Researcher: The target is a DUF1871 domain-containing protein from Bacillales: MEEYILVKSIIDEWDPIGLLGLGCPDDEYLPEIRDIVALLPHAKSVDELALRIRQVFIKWFEEFLSIEKCYPVALKIWEAAKKT

The starting minibinder is: QPPLPPNYAYIEWDGRLLEARAPTEELARGVSLIFAEIPFQPDIPSPGDDVSVYFVADGELRVRHFRVLRVFRRRHGYLLKLELQ

This is the structural model for those sequences.
């Protein structure tokens, strides 16, 4: 799926938990990426997408990433998804 | 005995040493919260347990002491969320 590859490239570059920087395998964020891909067609705005991405990382890591950290990633995903 | 590579550590728990991936630069700086990964295995730390993390910084074996806050099962092992004590 092209959306998976797109979201994966953005999330892996972001590496918000630092797991890829630790040397974990390159599929480490698979569950989070799958959740983001699944919610993407239902997000009505970049702001909502940012909040949803924040919730994904709370779900999987109990890590309360600030909205300021999530918004730039959401914007990248939003703009990239509109081009496909 | 060769020094541990970057981002490798031993977690001492219940008299055992568990090989782990852990952020050695953050450990050296004394960061209050870290994530460490251990391979799948039968006996692992639980939330509330105390662990000691041994790592190499500046060519010396060092230790920091943590409380296990959470344990997450991931695709490639257990992820421990650790709070510096």
């Amino acid at each position: 799926m092209e959306e998976y590859i797109l979201v994966k490239s953005i999330i892996d570059e972001w590496d918000p938990i630092g797991l890829l920087g630790l040397g974990c395998p390159d599929d480490e964020y698979l569950p989070e990426i799958r959740d983001i891909v699944a919610l993407l067609p239902h997000a009505k705005s970049v702001d909502e997408l940012a909040l949803r991405i924040r919730q994904v990382f709370i779900k999987w890591f109990e890590e309360f990433l600030s909205i300021e950290k999530c918004y730039p990633v959401a914007l990248k995903i939003w703009e990239a998804a509109k081009k496909t | 005995q060769p020094p541990l590579p970057p981002n490798y550590a031993y977690i001492e728990w219940d008299g055992r040493l568990l090989e782990a991936r852990a952020p050695t630069e953050e450990l050296a700086r004394g960061v209050s919260l870290i994530f460490a990964e251990i391979p799948f295995q039968p006996d692992i730390p639980s939330p509330g347990d105390d662990v000691s993390v041994y790592f190499v910084a500046d060519g010396e074996l060092r230790v920091r002491h943590f409380r296990v806050l959470r344990v997450f099962r991931r695709r490639h092992g257990y992820l421990l969320k650790l709070e510096l004590q």

How does it sit?

Modeller: All structures and outcomes here are computed, not measured. Binder Phe35, Phe72 and Leu79 cover a hydrophobic patch around target Phe61, while binder Asn7 and Pro23 rest on target Leu22. Binder Arg70, Arg74, Arg75 and Lys81 pair with the target's acidic side chains.

Researcher: What does R21L/K81R do?

Modeller: Binder Arg21 hydrogen-bonds to the backbone of target Gly23; binder Lys81 bonds to target Glu62's backbone and pairs with Glu63. The result is a predicted gain, making this the current lead. Leucine lies against target Leu22 and Gly23, plausibly suiting that nonpolar surface, while arginine keeps only the salt bridge.

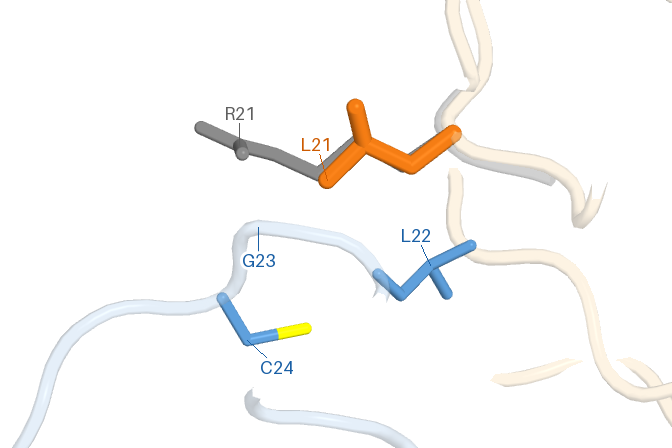
R21L by target Leu22 and Gly23, with the old side chain gray, the new orange and target residues blue. Only one of the repeated predictions is pictured each time, with dashes for its possible hydrogen bonds; some don't hold up in repeat predictions, and the text doesn't count them.

Researcher: And L21W/R70Y/R75K?

Modeller: Besides that leucine, this replaces binder Arg70, paired with target Glu62, and binder Arg75, contacting target Asp27 and Leu30. Computed binding goes down sharply. No reliable pose emerges, so contacts cannot explain why.

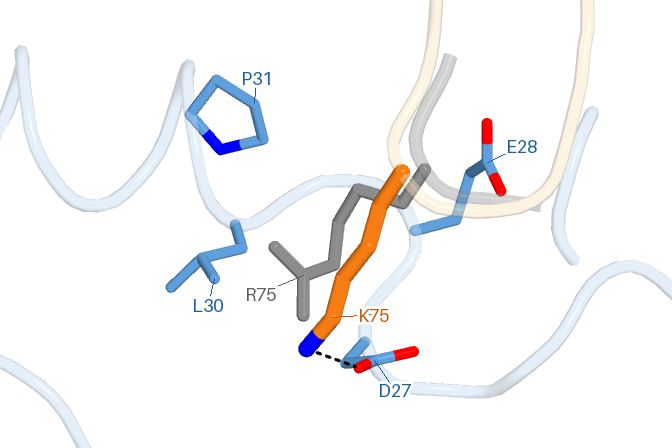
R75K near target Asp27 and Leu30.

Researcher: What about H76Y/R81K?

Modeller: Binder His76 touches target Pro25 and hydrogen-bonds to Asp27; binder Arg81 pairs with target Glu63. The trial underperforms in silico. Tyrosine adds packing on target Asp27 and lysine regains its backbone bond, leaving the loss unexplained.

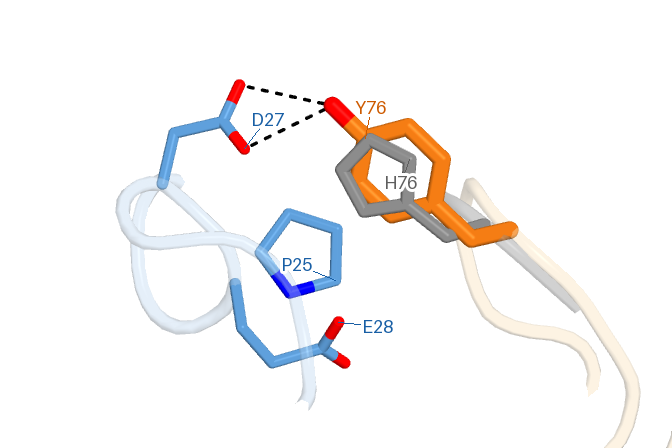
H76Y beside target Pro25 and Asp27.

Researcher: How does F72I/R74P fare?

Modeller: Binder Phe72 lies against target Trp60, Phe61 and Glu62. Binder Arg74 pairs with target Glu28 and Glu32, bonds to Glu28's backbone and touches Phe61. The predicted loss is large, with no dependable pose. Proline removes the charge and may distort the strand.

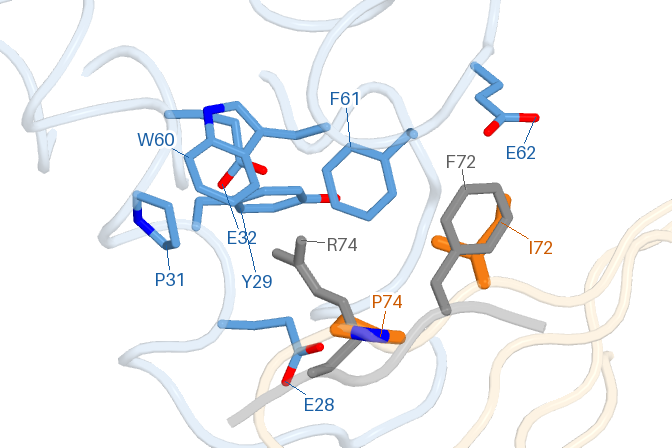
R74P and F72I near target Glu28, Glu32 and Phe61.

Researcher: And A22E/L79F?

Modeller: Binder Ala22 grazes target Leu22, and binder Leu79 sits against target Leu19 and Phe61. This is expected to hurt badly. Placement becomes uncertain; extra acid near an acidic target, or crowding by the ring, could be responsible.

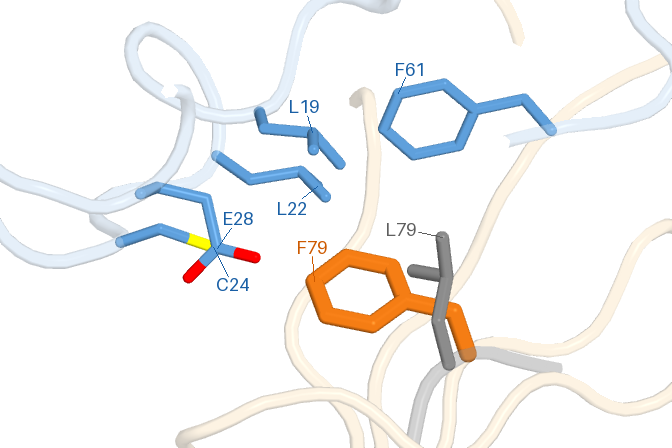
L79F by target Leu19 and Phe61.

Researcher: What happens with P23L/R81K?

Modeller: Binder Pro23 contacts target Leu22, and binder Arg81 pairs with target Glu63. The modelled interface deteriorates greatly. Both contacts survive and lysine recovers its backbone bond, so perhaps the loop misses proline's rigidity.

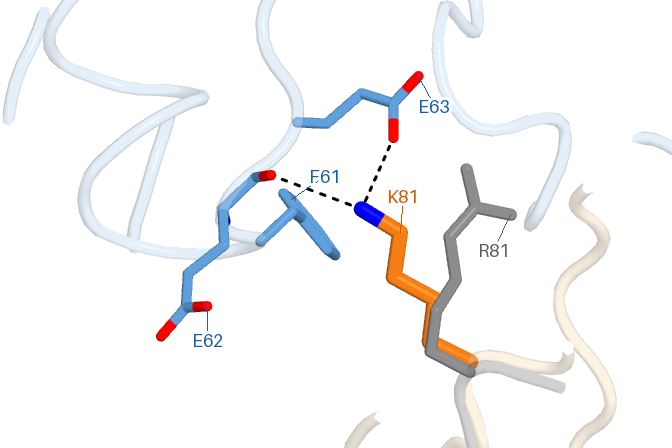
R81K beside target Glu62 and Glu63.

Researcher: What about E37M/R81K/E83R?

Modeller: Binder Glu37 sits near like-charged target Glu28, binder Arg81 has its salt bridge, and binder Glu83 has no lasting contact. Computed binding goes up, and this becomes the current lead. Methionine meets target Cys24, lysine restores the backbone bond, and binder Arg83 stays unengaged. Reduced charge repulsion is a likely reason, though no substitution is isolated.

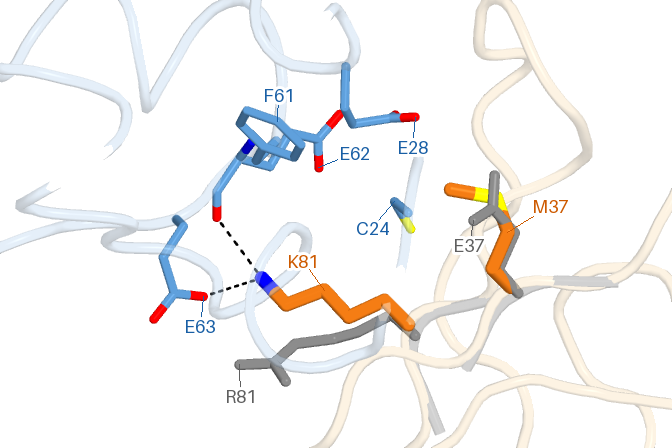
R81K and E37M with target Cys24, Glu28, Glu62 and Glu63.

Researcher: And N7L/A22R?

Modeller: Binder Asn7 hydrogen-bonds to target Gly21's backbone and rests on target Leu22, which binder Ala22 brushes. There is a large predicted loss. Leucine cannot make that bond and loses steady contact, which may explain it; arginine still only brushes the target.

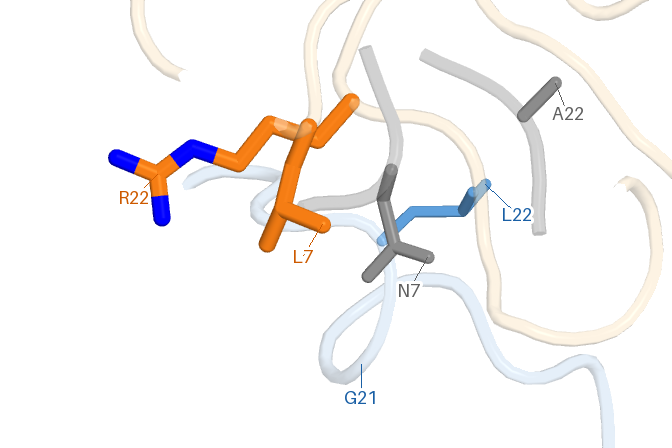
N7L and A22R near target Gly21 and Leu22.

Researcher: How about L21R/F35Q/S52T?

Modeller: Binder Leu21 and Phe35 touch target Leu22 and Ile17 respectively; binder Ser52 has no stable contact. The trial strongly underperforms in silico. Arginine bonds to target Leu22's backbone, threonine remains unengaged, and glutamine only skims the surface, suggesting that lost hydrophobic packing outweighs new hydrogen bonding.

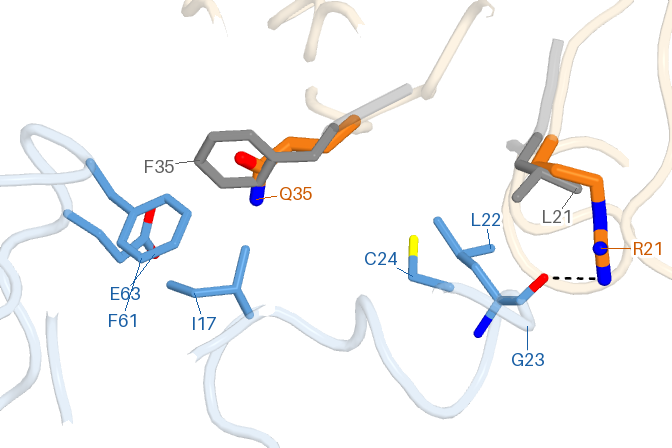
F35Q and L21R by target Ile17 and Leu22.

Researcher: What does R70Y/H76Y do?

Modeller: Binder Arg70 pairs with target Glu62, and binder His76 contacts target Pro25 and Asp27. The modelled interface improves, and both substitutions enter the current lead. Binder Tyr70 lies against target Glu62, while binder Tyr76 keeps histidine's contacts and adds packing on target Asp27. The rings may compensate for the lost salt bridge, though contacts also shift elsewhere. Each appeared earlier in a losing combination, so context seems to matter.

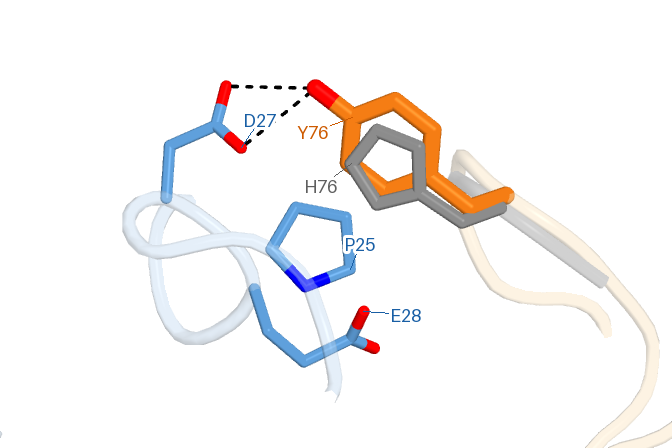
H76Y with target Pro25, Asp27 and Glu28.

Researcher: And N7F/R74G?

Modeller: Binder Asn7 bonds to target Gly21, and binder Arg74 bridges target Glu28 and Glu32. Computed binding goes down steeply. There is no trustworthy pose, possibly because neither replacement can supply those polar interactions.

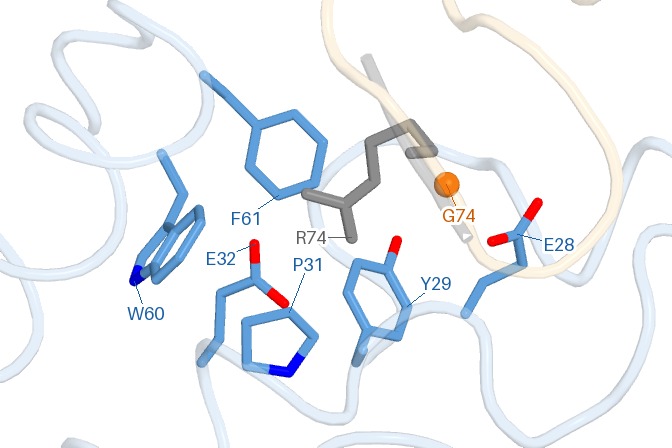
R74G near target Glu28 and Glu32.

Researcher: What about L21R/Y70R/Y76H?

Modeller: Binder Leu21 now only grazes target Leu22, Gly23 and Cys24; the tyrosines cover target Glu62, Pro25 and Asp27. Reverting all three is expected to hurt considerably. Binder Arg21 gains a backbone bond and binder Arg70 a salt bridge, while histidine packs less. Packing may matter more than charge at these sites.

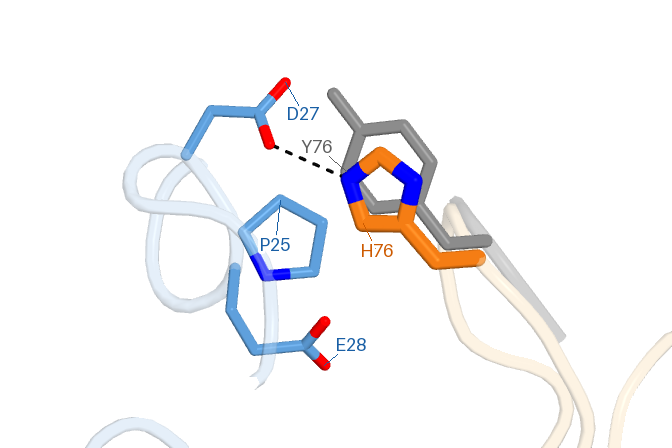
Y76H beside target Pro25 and Asp27.

Researcher: How does F72I/R74I/R75K fare?

Modeller: Binder Phe72 covers target Trp60 and Phe61, while the two arginines pair with target Glu28, Glu32 and Asp27. The predicted loss is severe, and the pose unresolved. Isoleucine suits strands, so proline's geometry probably isn't the whole explanation for the F72I/R74P result.

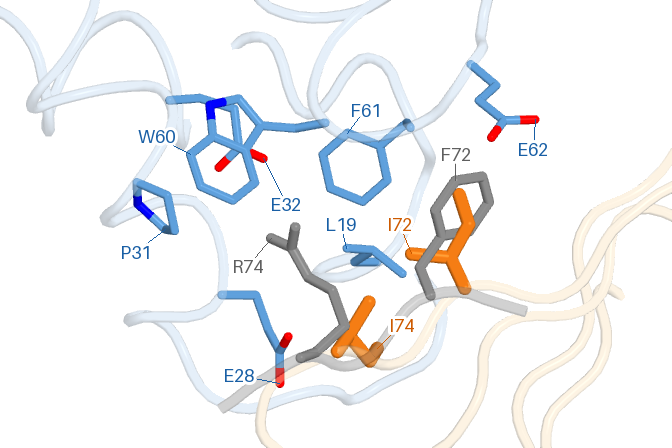
R74I and F72I by target Glu28, Glu32 and Trp60.

Researcher: And F35M/K81H?

Modeller: Binder Phe35 now touches target Ile17, Phe61 and Glu63; binder Lys81 engages target Glu62 and Glu63. The modelled interface deteriorates markedly. Methionine retains only target Ile17, histidine makes glancing contact, and binder Phe72 loses target Trp60. Both the ring and lysine's long, charged reach may matter.

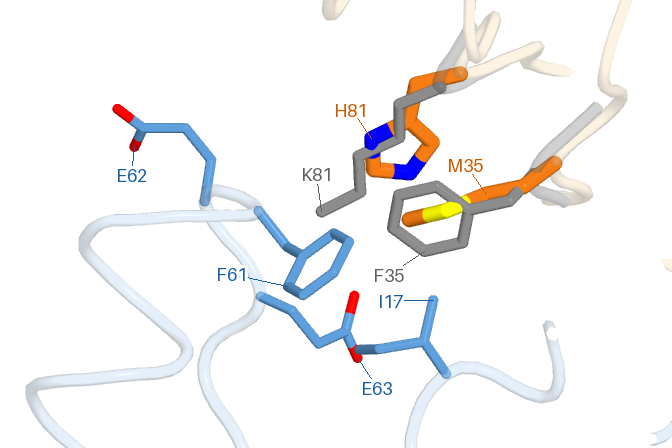
F35M and K81H near target Ile17, Phe61 and Glu63.

Researcher: What happens with A22M/Y70A?

Modeller: Binder Ala22 brushes target Leu22, and binder Tyr70 rests on target Glu62. This underperforms in silico by a wide margin. Methionine adds little, alanine hardly reaches its neighbour, and binder Phe35 loses target Phe61 and Glu63, suggesting looser packing.

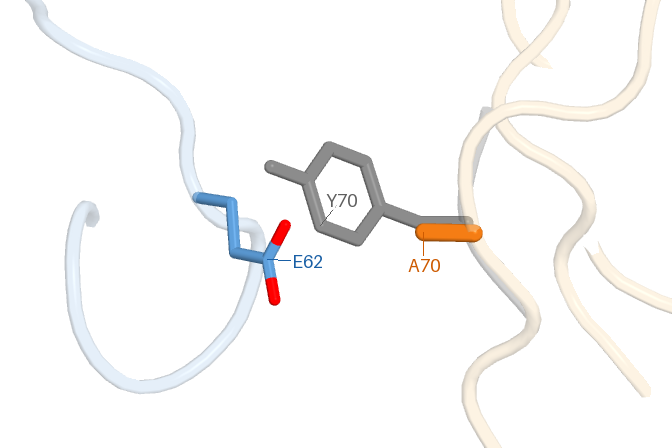
Y70A beside target Glu62.

Researcher: And P23K/R74M?

Modeller: Binder Pro23 sits on target Leu22; binder Arg74 contacts target Glu28, Glu32 and Phe61. The pair is expected to hurt greatly. No credible pose results. Methionine offers length without charge, which may be insufficient, although the loop substitution could contribute.

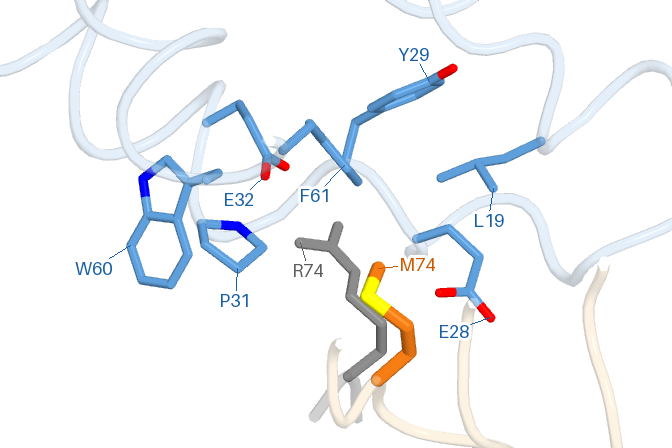
R74M near target Glu28, Glu32 and Phe61.

Researcher: Which design is best overall?

Modeller: The one carrying R21L/E37M/R70Y/H76Y/E83R, which far outperforms the start in silico: QPPLPPNYAYIEWDGRLLEALAPTEELARGVSLIFAMIPFQPDIPSPGDDVSVYFVADGELRVRHFRVLYVFRRRYGYLLKLRLQ

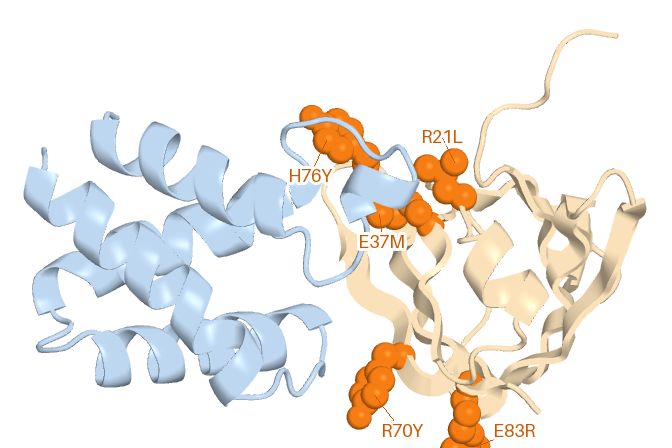
The final complex, with the target pale blue, the binder pale orange and side chains differing from the start as orange spheres.

Researcher: What does this target want from a binder?

Modeller: Substitutions came in groups, so individual preferences are inferences. The predictions favor hydrophobic binder residues Phe35, Phe72 and Leu79 over target Ile17, Leu19, Trp60 and Phe61. Around them belong long positive side chains: binder Arg74 for target Glu28 and Glu32, binder Arg75 for target Asp27, and binder Lys81 for target Glu63. They also favor binder Tyr70 and Tyr76 together for packing, with binder Asn7 and Pro23 against target Gly21 and Leu22.

On the binder, the predictions argue against acid near target Glu28, enlarging Ala22, or shedding the aromatic rings. Above all they favor keeping binder Arg74, since every trial replacing it loses a reliable pose.